User: The target is small ribosomal subunit protein uS9: MTHAKVIDGRYYGTGKRKNAIARVFLSSGAGNVTVNGRTFDNYFPREILRIIAMQPFAALGKENQFDVEVNVRGGGVSSQAEAVRHGIARALVRLDEHNKPTLKRAGYLTRDARKKERKKPGQPGARKKFQYSKR

The starting nanobody is: EVQLVESGGGVVQPGGSLRLSCAASGFTFSGFFMSWVRQAPGKGPEWVSAIDPGGKATYYADSVKGRFTISRDNSKNTLYLQMNSLRPEDTALYYCAKDFAFLDEDLDGISSQGTLVTVSS

Co-folded model of the target and the binder:
């Protein structure tokens, strides 16, 4: 019996970045993270990728309050970390809609605008050189 | 457009200290993680430190833990890096970055000139 299954169940979020797709399941817990059946530091040995994945928790001040299970496929490891970030953010909004303004302002609830930018403002591919302001 | 201007670099002896600053404009500074990245001559970029939007959570590469302190002042749109107990291997061009922008490709996504830190006898 897990605390989350008895009280609230699990909160599900799907995240995407480039070709990476992450299925994220959140439950109340002590901050245990598994990815594709492996420990977090085993799956993402570079610390910066682990920081990226966990950015939504840091932005909300909710570190180590949830157990996270991730099934991720596709893309490279950097894209996978960003896909996990996106999935966590969406699951956190499902958990509590009051999380949404903070996560939206930080850009964690949208896919990268460069990849999904279909409204062509007339700029060529050079946009991928400089994209900080387009979120 | 995003603009980041680093300052505070210089020449210092081993064991010395420097404080780097990064003035930010063109985006809502308080809404984003900020990072320090460095590039030593002949080496690729190396992430140094990051700080969350509120300044509460800080992160450091193992090579600088205990010696460097990242901070921010959201009222001044300024990011800081206090560097203590400097070593020759800390010699590098230091850049600040919005969020983790340097990860997408390389330093081409960083439009600033950086600030040079030289640690030598």
């Amino acid at each position: 019996m897990t605390h989350a299954k008895v009280i609230d169940g699990r909160y599900y979020g799907t995240g995407k970045r480039k070709n990476a797709i992450a299925r994220v399941f959140l439950s109340s817990g002590a901050g245990n993270v598994t990815v594709n059946g492996r420990t977090f530091d085993n799956y993402f040995p570079r610390e910066i990728l682990r920081i990226i994945a966990m950015q939504p928790f840091a932005a909300l001040g909710k570190e180590n309050q949830f157990d996270v299970e991730v099934n991720v496929r596709g893309g490279g490891v950097s894209s996978q970390a960003e896909a996990v970030r996106h999935g966590i953010a969406r699951a956190l909004v499902r958990l509590d809609e009051h999380n949404k303004p903070t996560l939206k302002r930080a850009g964690y609830l949208t896919r990268d605008a460069r990849k999904k930018e279909r409204k062509k403002p007339g700029q060529p591919g050079a946009r991928k050189k400089f994209q900080y302001s387009k979120r | 457009e995003v603009q980041l201007v680093e300052s505070g670099g210089g020449v210092v002896q081993p064991g010395g200290s420097l404080r780097l600053s990064c003035a930010a404009s063109g985006f809502t500074f308080s809404g984003f993680f900020m990072s320090w990245v460095r590039q030593a001559p002949g080496k690729g970029p190396e992430w140094v430190s990051a700080i969350d939007p509120g300044g509460k959570a800080t992160y450091y590469a193992d090579s600088v833990k205990g010696r460097f302190t990242i901070s921010r002042d959201n009222s001044k749109n300024t990011l800081y890096l206090q560097m203590n107990s400097l070593r020759p291997e800390d010699t590098a061009l230091y850049y600040c970055a919005k969020d983790f922008a340097f990860l997408d490709e390389d330093l081409d996504g960083i439009s600033s000139q950086g600030t040079l830190v030289t640690v030598s006898s």

Reply: Every structure and every effect on binding described here comes from calculation, not from experiment.

User: Binder F33 rests against target Q55 and A58. What does F33W do?

Reply: It ranks far lower than the starting design, which remains the parent. No reliable binding arrangement is predicted, perhaps because the larger indole cannot fit against this target helix.

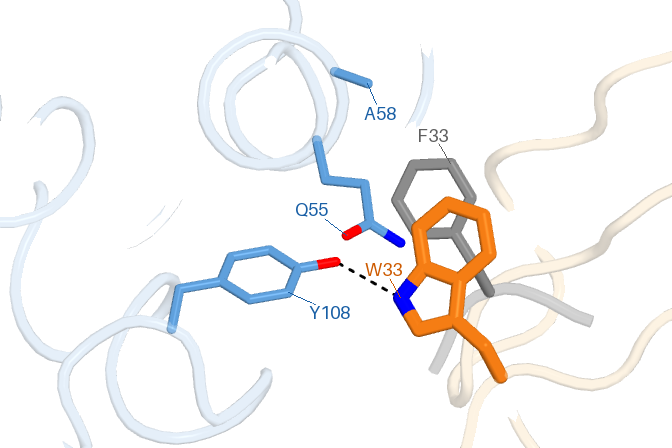
F33W beside target Q55, A58 and Y108, with the old side chain gray, the new one orange and target residues blue. The close-ups each come from a single predicted structure, whose polar contacts are dashed; the discussion ignores those that don't recur across predictions.

User: What about E105G? That binder glutamate has no consistent target contact.

Reply: The calculation favors it, so it becomes the parent. Glycine has no lasting contact either, though the binder repositions. The contacts don't explain the gain; loop flexibility or reduced negative charge might.

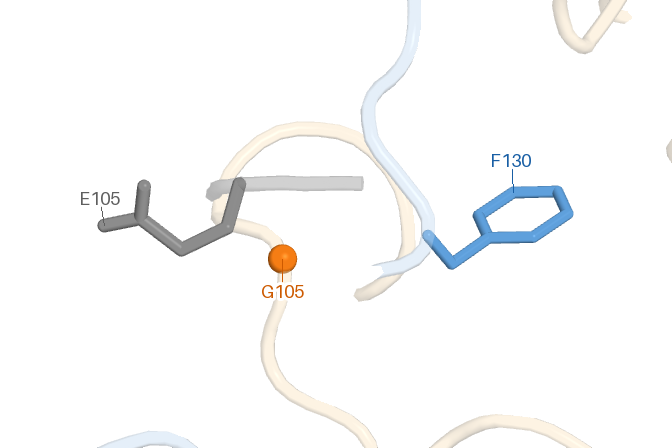
E105G near target F130, with the old binder overlaid on the new pose.

User: Binder F102 leans on target I48. How does F102W compare?

Reply: It ranks far worse. Tryptophan still meets I48 and also reaches target F130, but the binder moves. Accommodating the larger ring may cost more than the added contact returns.

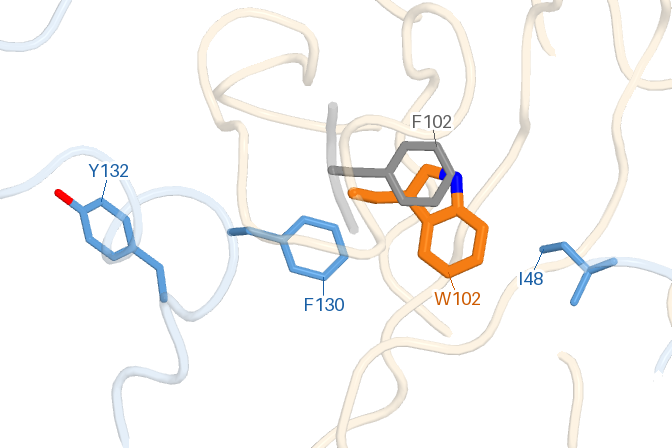
F102W with target I48, F130 and Y132.

User: Binder F100 nestles among target I48, I51, I52 and Q55. What happens with F100Y?

Reply: This variant ranks far below the parent, and the complex cannot be modelled confidently. Tyrosine adds only a hydroxyl, which suggests that this largely nonpolar site lacks room for it or a partner to bond with it.

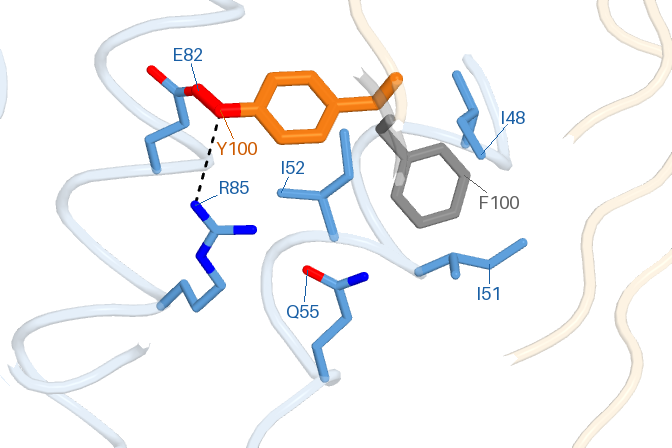
F100Y among target I48, I51, I52 and Q55.

User: And F100N, replacing the same ring?

Reply: It is strongly disfavored, with no dependable placement on the target. A small, polar amide probably cannot cover three isoleucines as phenylalanine does.

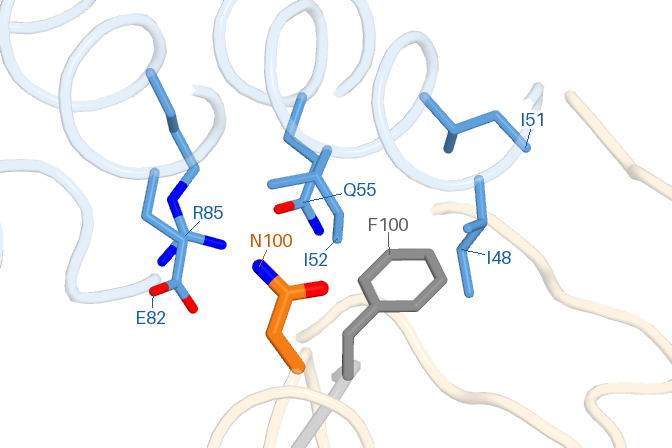
F100N overlaid on the parent's pose, near target I48, I51, I52 and Q55.

User: Returning to the binder ring against target Q55 and A58, how does F33L fare?

Reply: It ranks much lower. Leucine only grazes Q55, the binder shifts, and binder F100 loses its contact with target I51. With tryptophan also disfavored, the site seems to suit phenylalanine's particular size and flat shape.

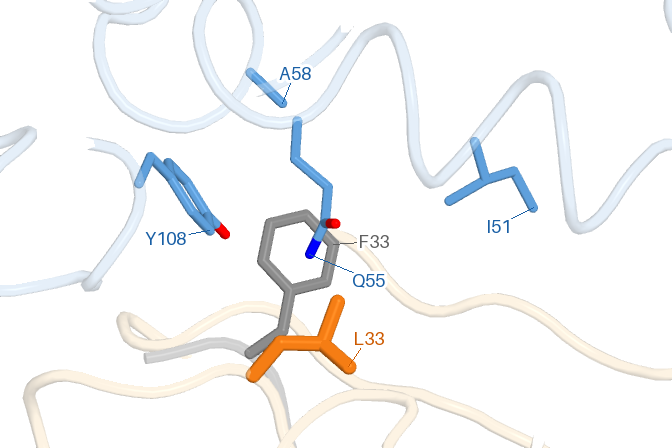
F33L with target I51, Q55, A58 and Y108.

User: What does F102I do where the binder's ring meets target I48?

Reply: The calculation heavily disfavors it. The binder settles differently, and the new isoleucine holds no steady contact. Hydrophobicity alone appears insufficient, since a shorter, branched side chain may not reach I48.

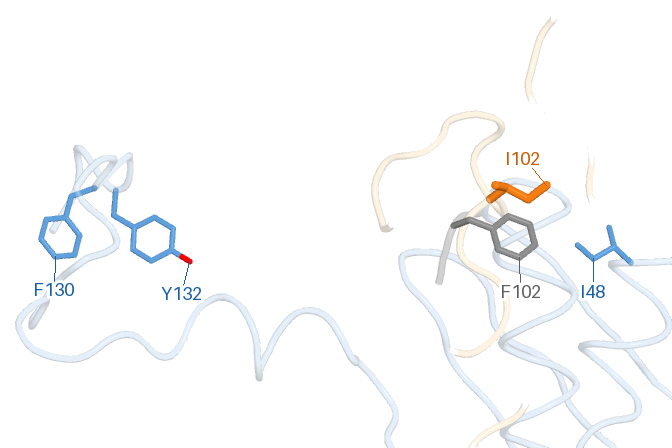
F102I near target I48, F130 and Y132.

User: Binder D99 forms a hydrogen bond with target Q55. What about D99E?

Reply: It ranks worse. Glutamate retains that bond and adds a salt bridge to target R85, while the binder changes position. The extra methylene may disturb neighboring packing enough to outweigh the new charge pair.

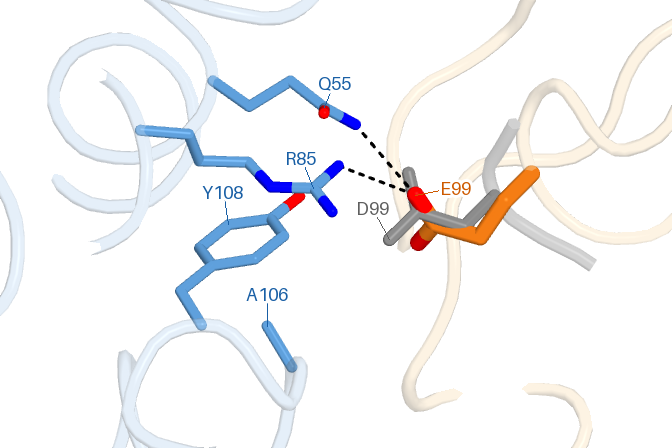
D99E with target Q55, R85, A106 and Y108.

User: And if D99Y replaces that same hydrogen-bonding aspartate?

Reply: The variant ranks far lower and yields no trustworthy model of the complex. Tyrosine removes the charge and adds considerable bulk, so both mutations here point toward a short acidic side chain.

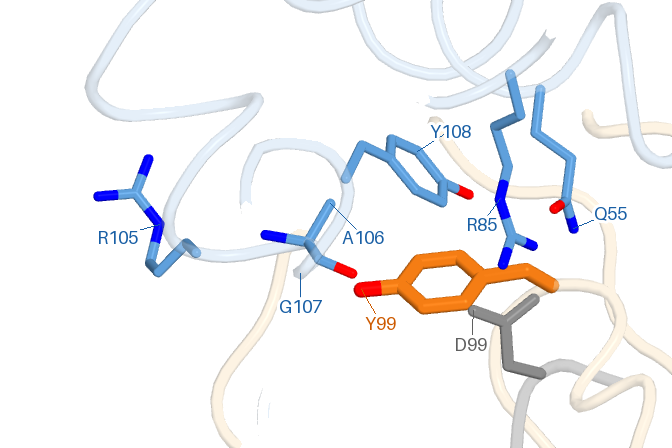
D99Y near target Q55, R85, A106 and Y108.

User: Binder D106 has no regular partner on the target. How does D106G rank?

Reply: About level with the parent, so it is not carried forward. The binder moves, but glycine finds no partner either. This side chain apparently matters little to the interface.

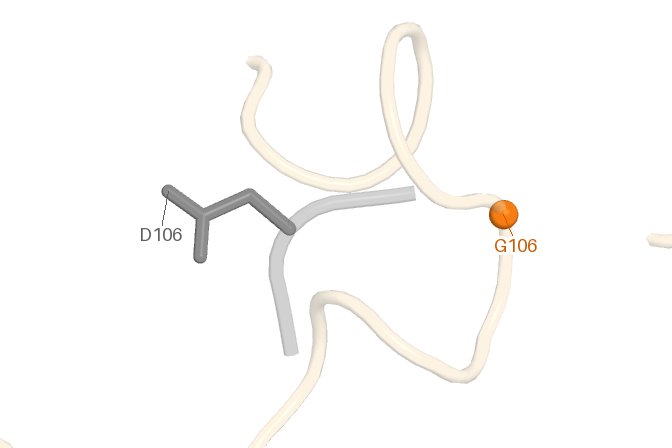
D106G with the old binder overlaid on the new pose and no target residue close enough to draw.

User: Binder L107 just brushes target F130. What does L107S do?

Reply: It ranks lower. Serine makes no stable contact, and the binder shifts. Binder D52 also leaves the vicinity of the similarly charged target E63, but any relief is evidently insufficient. Leucine may help shape its own loop, though the contacts leave the cause unclear.

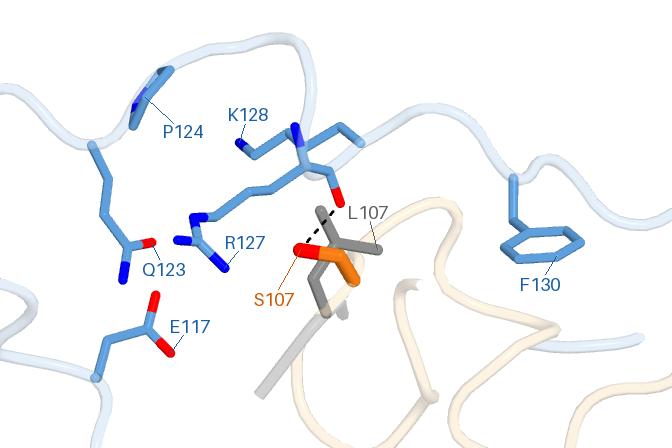
L107S near target P124, R127, K128 and F130.

User: Binder G31 lightly touches target R105 and A106. What happens with G31D?

Reply: It ranks higher, making G31D/E105G the parent. As the binder adjusts, aspartate lies against R105 and forms a salt bridge with it. The gain likely comes from placing a complementary charge where glycine offers no side chain.

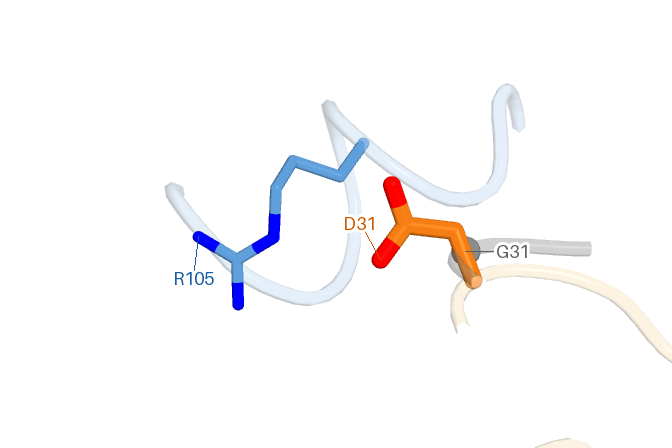
G31D beside target R105.

User: Binder Y59 lies against target I51. How about Y59R?

Reply: That ranks much worse, and the binder's placement becomes uncertain. Charged, flexible arginine is probably a poor substitute for an aromatic face over isoleucine.

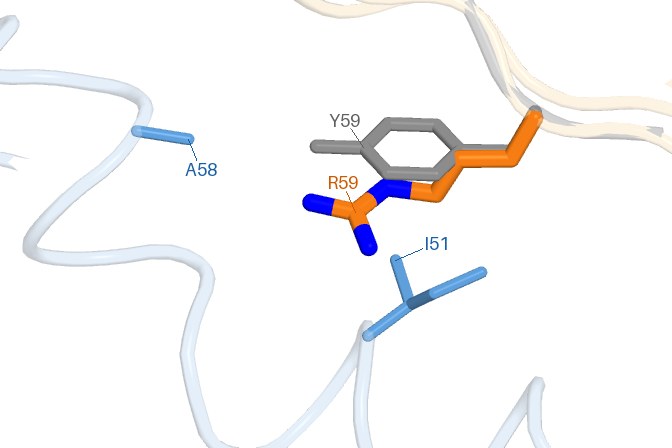
Y59R overlaid on the parent's pose, near target I51 and A58.

User: What does F100M do to the binder's fit against target I48, I51, I52 and Q55?

Reply: It is disfavored, though less severely than tyrosine or asparagine at this position. Methionine touches all four residues. Its nonpolar character probably preserves the packing, while its flexible chain fills the space less well than a rigid ring.

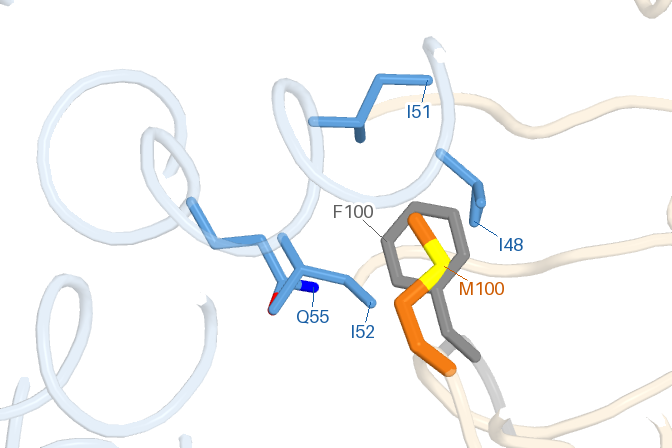
F100M among target I48, I51, I52 and Q55.

User: Binder D52 makes only glancing contact with target A58. How does D52S compare?

Reply: It ranks better and joins the parent. Serine also just skims A58, but the binder resettles and its P53 now rests on target A59. That contact may explain the gain, along with removing an acid that lies near target E63 in an earlier parent.

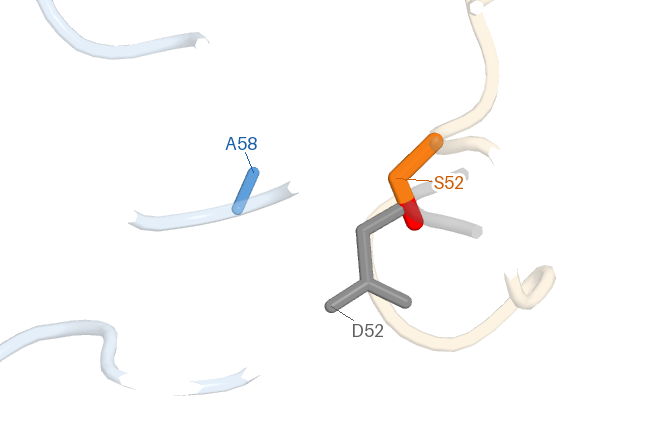
D52S beside target A58.

User: Which design ranks highest overall?

Reply: G31D/D52S/E105G, which ranks far above the start and has a confidently predicted interface. Its sequence is: EVQLVESGGGVVQPGGSLRLSCAASGFTFSDFFMSWVRQAPGKGPEWVSAISPGGKATYYADSVKGRFTISRDNSKNTLYLQMNSLRPEDTALYYCAKDFAFLDGDLDGISSQGTLVTVSS

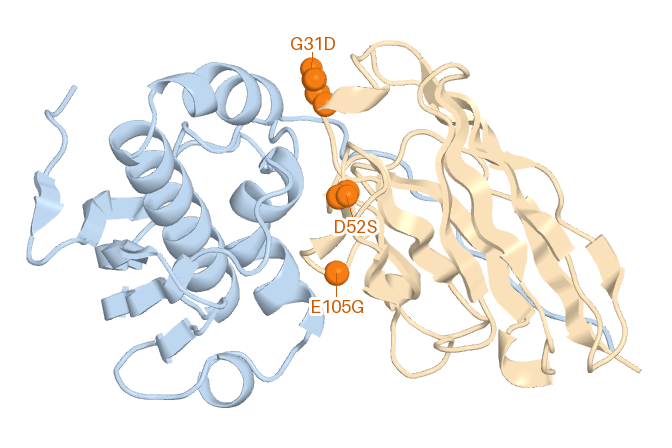
The final complex, with the target pale blue, the binder pale orange and the G31D/D52S/E105G sites as orange spheres.

User: What does this target want from a binder?

Reply: The predictions favor closely fitted nonpolar side chains over the target's helical I48, I51 and I52. Binder F100 contacts all three, supported by W47, Y59, F102 and L103, while binder F33 covers target Q55 and A58. Phenylalanine outranks every alternative tried at binder positions 33, 100 and 102.

Around that core, the calculation prefers short acids with specific partners: binder D99 for target Q55, and binder D31 for target R105. It favors small, neutral residues over acids at binder positions 52 and 105. Binder F32 and P53 extend the modelled packing to target A106 and A59, respectively.

The predictions argue against enlarging or shrinking the core phenylalanines, introducing polar or charged groups against the isoleucines, lengthening binder D99, or trading binder L107 for serine. An added contact is not expected to improve binding if it compromises the surrounding fit.